# Mutations at the interface between a helical minibinder and a ThuA domain-containing protein

The surface covered by the binder consisted of short strands and neighboring loops on a ThuA domain-containing protein from Phnomibacter, and it mixed hydrophobic side chains with polar and acidic ones. The binder was a helical miniprotein of 74 residues. All structures and effects on binding described here were computed rather than measured.

Target sequence: MQLFRFLFAAFLFVAVSAPAQSLKGKRLLVFSKTAGFRHASISQGKQLFLQIAASERCKVDTTEDAGFFTPEKLEPYDVVVFLSTTGDVLNAAQQSAFQEYIRSGKSFLGIHAATDTEYDWPWFNQLVGGYFKDHPKPQTASFINLDSNHPATKFWPAVFSRFEEIYNIKSLQKDRLHFVLAVDETSYTGGNMDGFHPMAWCHTFEGGRAFYTALGHHPETYSDADFRQHILGALQWLLQS

Starting binder sequence: MVDFKELAKGKSKEELKKEFKKYAKIYYEKGPESVNIGSYFWTMQEYLSQKEIMQIFGDAYKEVKRNVSKKRNK

In the starting model, binder helix 2 placed Y27 and Y28 against target D184 and T186, respectively. Helix 3 ran along target residues I144 to S148, and helix 4 crossed target F179 and F196. Each variant was built from, and compared with, the best design available at that point, called the parent sequence. All mutations were in the binder.

## The target loops facing helices 3 and 4

Y61E in helix 4 was predicted to give a much poorer binder than the parent sequence. The tyrosine had rested on target T186, D194 and G195, whereas the variant could not be placed on the target with confidence. Glutamate removed a broad aromatic surface and would have brought a negative charge near D194, either of which may have contributed. The mutation was discarded.

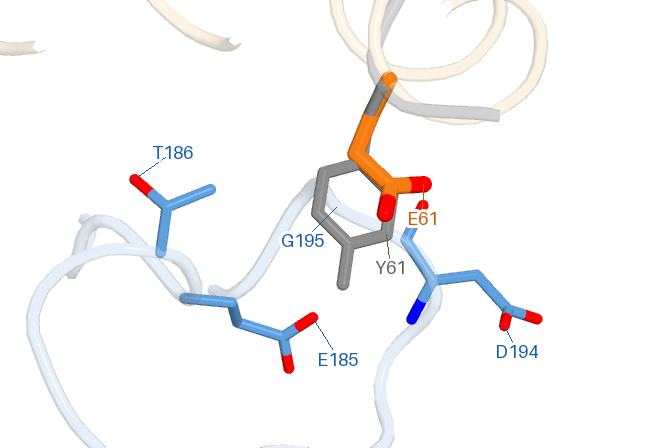
Y61E laid onto the parent's pose near target E185, T186, D194 and G195, with the old side chain in gray, the new one in orange and target residues in blue. Here and below, any dashes link polar atoms that lie close in one sampled model; the description keeps to bonds found in a majority of the models.

The G38F variant was modelled as a worse binder than the parent sequence. G38, in helix 3, had only grazed target I144, N145, A158 and V159, and no reliable binding mode emerged with phenylalanine. The helix may have passed too close to the target here to admit a ring. Glycine was retained.

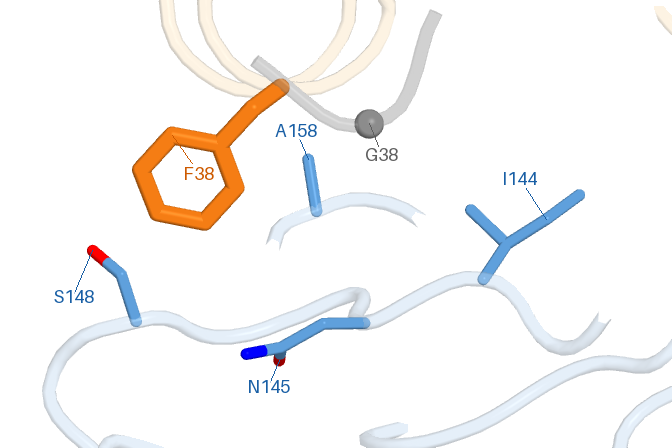
G38F with target I144, N145, S148 and A158.

Introduced together, G38E and Q50R produced a large predicted loss in binding. Q50, in helix 4, had packed against target F179 and formed hydrogen bonds with its backbone and with H178. The variant's placement was uncertain, so its new contacts could not be read. Crowding at position 38 would agree with the G38F result, but the longer, charged arginine could also have disrupted the hydrogen bonds at position 50. Neither mutation was kept.

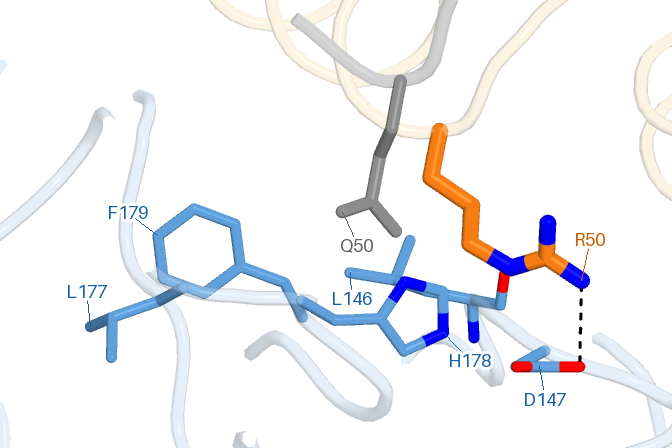
Q50R with target L146, D147, L177, H178 and F179.

## The F179 and F196 surface and its margins

For M54L with G58V, both in helix 4, the prediction was greatly improved binding. Leucine preserved the packing of methionine against target F179 and F196. Glycine at position 58 had scarcely reached target D194, whereas valine packed against F196. Elsewhere, binder Y28 lost its hydrogen bond to the target G195 backbone and gained contact with D184. Fuller coverage of F196 and the loss of a flexible glycine from the helix were plausible benefits, although the two mutations were not tested separately. This variant became the parent sequence.

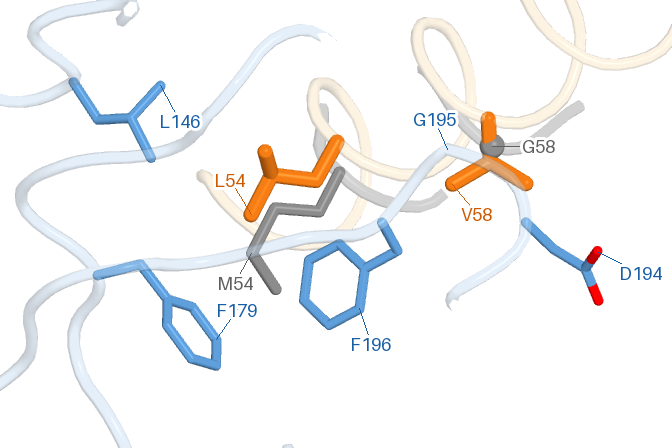
M54L and G58V with target L146, F179, D194, G195 and F196.

The computed change in binding for Y47H, in helix 3, was a large decrease. Neither tyrosine nor histidine made a persistent contact with the target, although binder Y28 traded its packing on target D184 for the earlier hydrogen bond to G195. These contacts did not explain the size of the loss, which may have arisen within the binder's own fold. Tyrosine was retained.

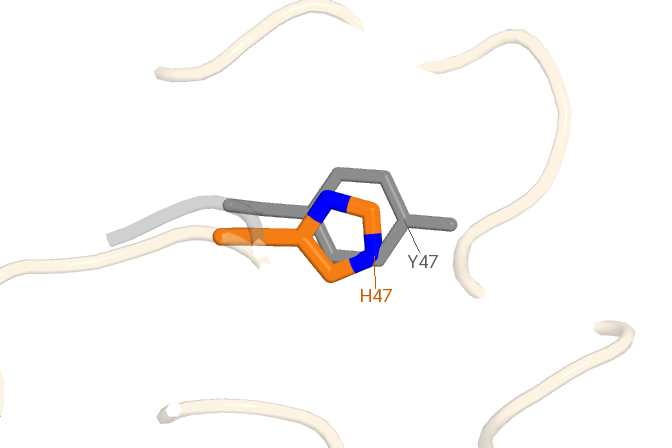
Y47H, with no target residue close enough to be drawn.

W42L with Q50L was likely a much poorer binder than the parent sequence. W42, in helix 3, had covered target N145, S148 and A158 and formed a hydrogen bond with the N145 backbone, while Q50 had bonded to the F179 backbone. Leucine side chains can supply neither bond, and the variant had no well-defined position on the target. The loss could not be assigned to either site alone, and both mutations were dropped.

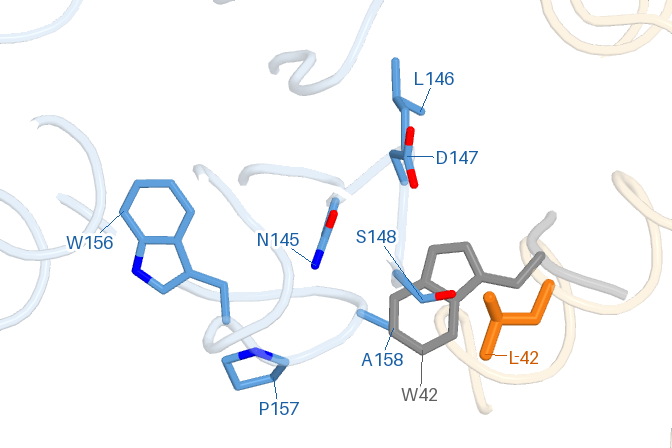
W42L laid onto the parent's pose near target N145 to S148 and W156 to A158.

The variant carrying F57W and K62Q in helix 4 was predicted to bind far less well than the parent sequence. F57 had no consistent target contact, and tryptophan added a hydrogen bond to the target G195 backbone. Glutamine at position 62 kept only a marginal contact with target D194, against which lysine had packed. Binder V58 also lost contact with target F196, and binder Y61 with target E185. The new bond, and added contacts from helix 3, apparently did not offset the disturbed packing or the removal of a positive charge beside an aspartate. The parent sequence was unchanged.

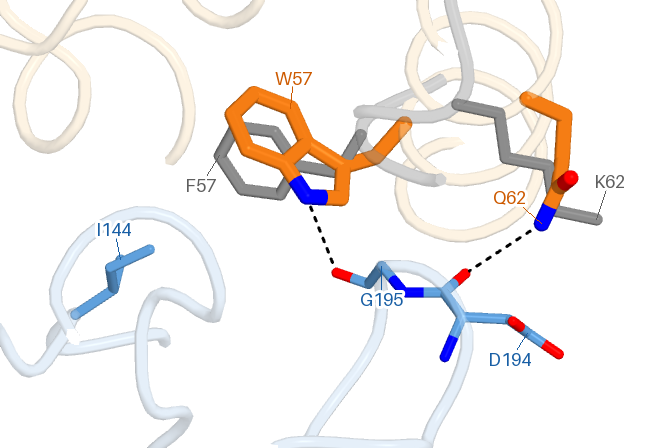
F57W and K62Q with target I144, D194 and G195.

In combination, S39Y, Q45M and L54I caused a large loss in modelled binding. In helix 3, tyrosine at position 39 turned a slight contact with target A158 into packing, while methionine at position 45 gave up glutamine's hydrogen bond to the target L146 backbone and only brushed H178. Isoleucine at position 54 still met F179 and F196, but binder V58 and Y61 again lost F196 and E185, respectively. The missing hydrogen bond or a less snug seating of helix 4 could have been responsible. None of the three was carried forward.

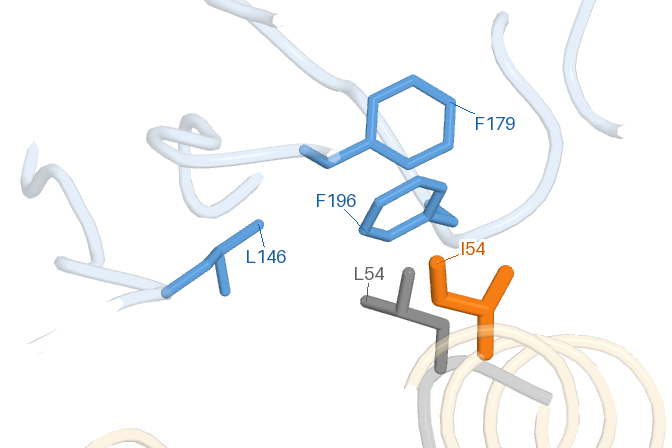
L54I with target L146, F179 and F196.

## The N145 edge and the acidic loops

Predicted binding was severely impaired by W42R with Y61S. The tryptophan had lain against target N145, S148 and A158, and the tyrosine against E185, T186, D194 and G195. With both rings removed, no dependable arrangement of the complex was obtained. The result agreed with Y61E in suggesting a need for the ring at position 61, but it did not isolate the effect of arginine. The variant was set aside.

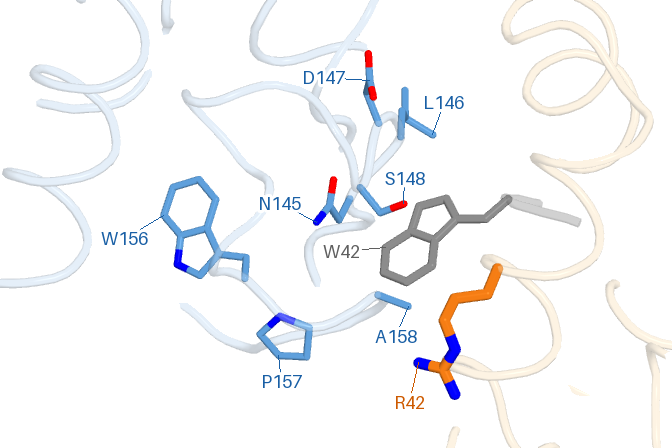
W42R with target N145 to S148 and W156 to A158.

For W42E, K51L and V58A together, the computed outcome was an increase in binding. Glutamate at position 42 made no lasting target contact, so tryptophan's packing and its bond to N145 were lost. In helix 4, K51 had formed a salt bridge with target D175, and leucine instead packed against target K174 and F196. Alanine at position 58 kept contact with F196 and added G195.

The binder also shifted on the target. Binder F41 moved from target L146 to I144, Q45 exchanged its hydrogen bond to the L146 backbone for contacts with D147 and S148, and Q50 lost its bond to the F179 backbone. The added hydrophobic contact with F196 may have helped, but no single mutation could be credited. In this combination, both the tryptophan and the salt bridge were dispensable. The variant became the parent sequence.

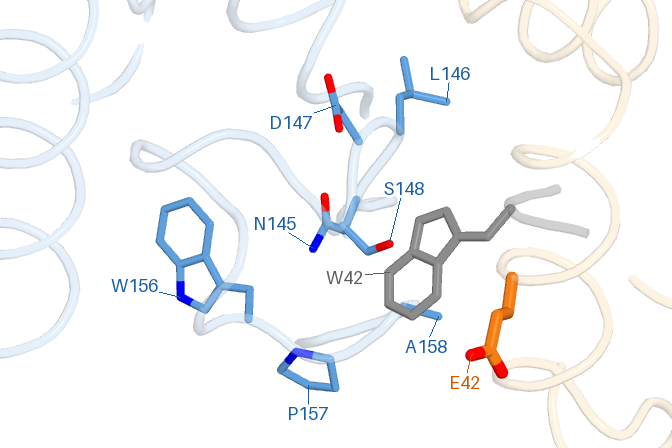
W42E with target N145 to S148 and W156 to A158.

Y61T was likely a poorer binder than this parent sequence. Threonine kept only the contact with target D194, losing those with E185, T186 and G195. Contacts along helix 3 changed as well, with binder Q45 leaving target D147 and S148 to bond with the N145 backbone. As with glutamate and serine, a smaller side chain seemed unable to replace a ring that spanned both loops. Tyrosine was retained.

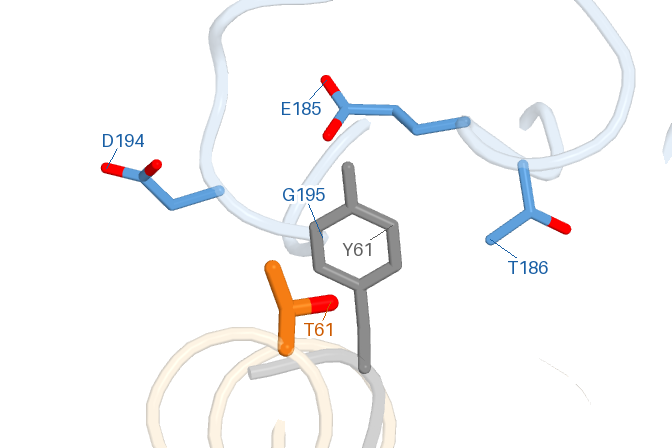
Y61T with target E185, T186, D194 and G195.

## The surfaces around L146 and I144

The variant with Q45M and Q50E was modelled as a weaker binder than the parent sequence. Q45 had packed against target D147 and bonded to both the backbone and side chain of S148, whereas methionine only packed against L146. Glutamate at position 50 preserved the contacts with target H178 and F179 but lost those with L146 and D147, including a hydrogen bond to the L146 backbone. Neither replacement can donate a side-chain hydrogen bond as glutamine does, which may have accounted for the loss. Both glutamines were kept.

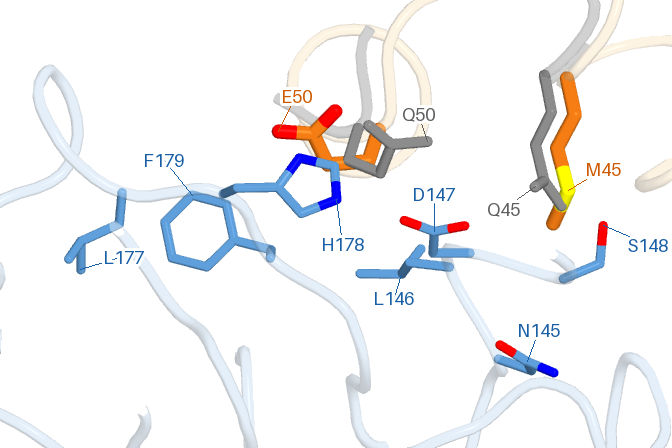
Q50E and Q45M with target N145 to S148 and L177 to F179.

Introducing L54M and A58G, which restored the starting residues at both sites, reduced predicted binding. Methionine kept leucine's contacts with target L146, F179, F196 and P198 and also reached A182 and H197. Glycine, however, only skimmed the G195 and F196 surface that alanine had covered, and binder L51 lost contact with target K174. A wider reach at position 54 thus did not ensure a better outcome, perhaps because position 58 had lost both packing and helical stability. The mutations were not adopted.

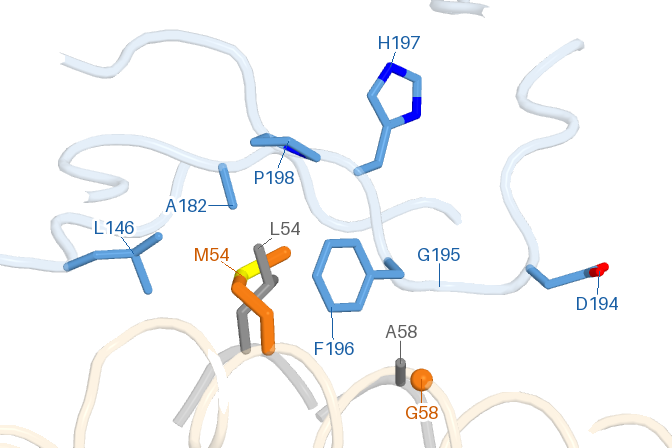
L54M and A58G with target L146, A182 and D194 to P198.

For Q45V, L54M and A58L together, the prediction was strongly impaired binding. The parent residues had engaged target D147 and S148 from position 45, the hydrophobic patch around F179 from position 54, and G195 and F196 from position 58. The variant yielded no trustworthy placement. Valine could not make glutamine's hydrogen bonds, and leucine may have been too large for a site that had accepted alanine and valine, but these effects were not separable. The parent sequence was retained.

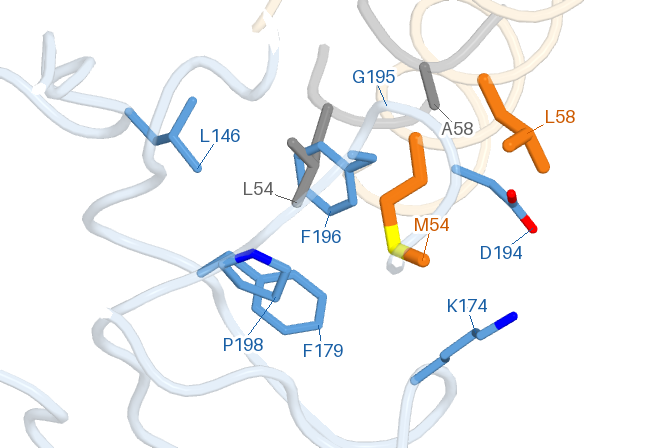
L54M and A58L with target L146, K174, F179, D194 to F196 and P198.

The computed change for F41L, in helix 3, was an increase in binding. Leucine packed against target I144 and A158, just as phenylalanine had, so the contacts alone did not explain the gain. The smaller aliphatic side chain may have fitted this nonpolar surface more comfortably. The mutation was kept.

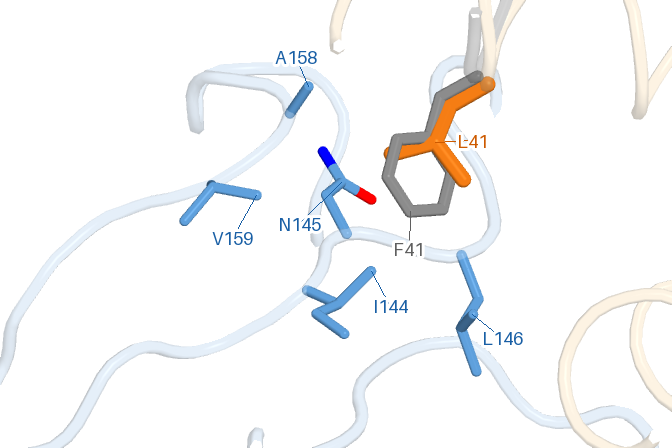
F41L with target I144, N145, L146, A158 and V159.

## The interface as a whole

The F41L variant was the best design overall. It differed from the starting sequence by F41L, W42E, K51L, M54L and G58A, had a confidently modelled interface, and was predicted to bind far better than the starting design.

Final binder sequence: MVDFKELAKGKSKEELKKEFKKYAKIYYEKGPESVNIGSYLETMQEYLSQLEILQIFADAYKEVKRNVSKKRNK

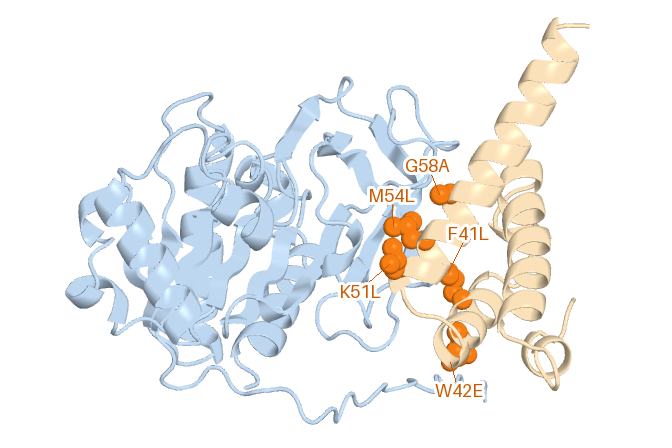
The final complex, with the target in pale blue, the binder in pale orange and the side chains that differ from the start as orange spheres.

The predictions favored a binder that covered the target's hydrophobic patch at L146, F179, F196 and P198 with aliphatic side chains from helix 4: leucines at positions 51 and 54 and a small residue, such as alanine, at 58. They also favored tyrosine at 61 across target E185, T186, D194 and G195, and leucine at 41 against target I144 and A158. Glutamines at 45 and 50 supplied hydrogen bonds to target S148, L146 and H178, although both were only ever mutated alongside other residues. Binder Y27 and Y28, against target D184 and T186, were part of the interface but were not tested.

Single mutations argued against a bulky residue at position 38, a small or acidic residue at 61, and histidine at 47, even though that position lay away from the target. Combined mutations suggested, less firmly, avoiding glycine or leucine at 58, the loss of either glutamine, and tryptophan at 57 paired with the loss of K62.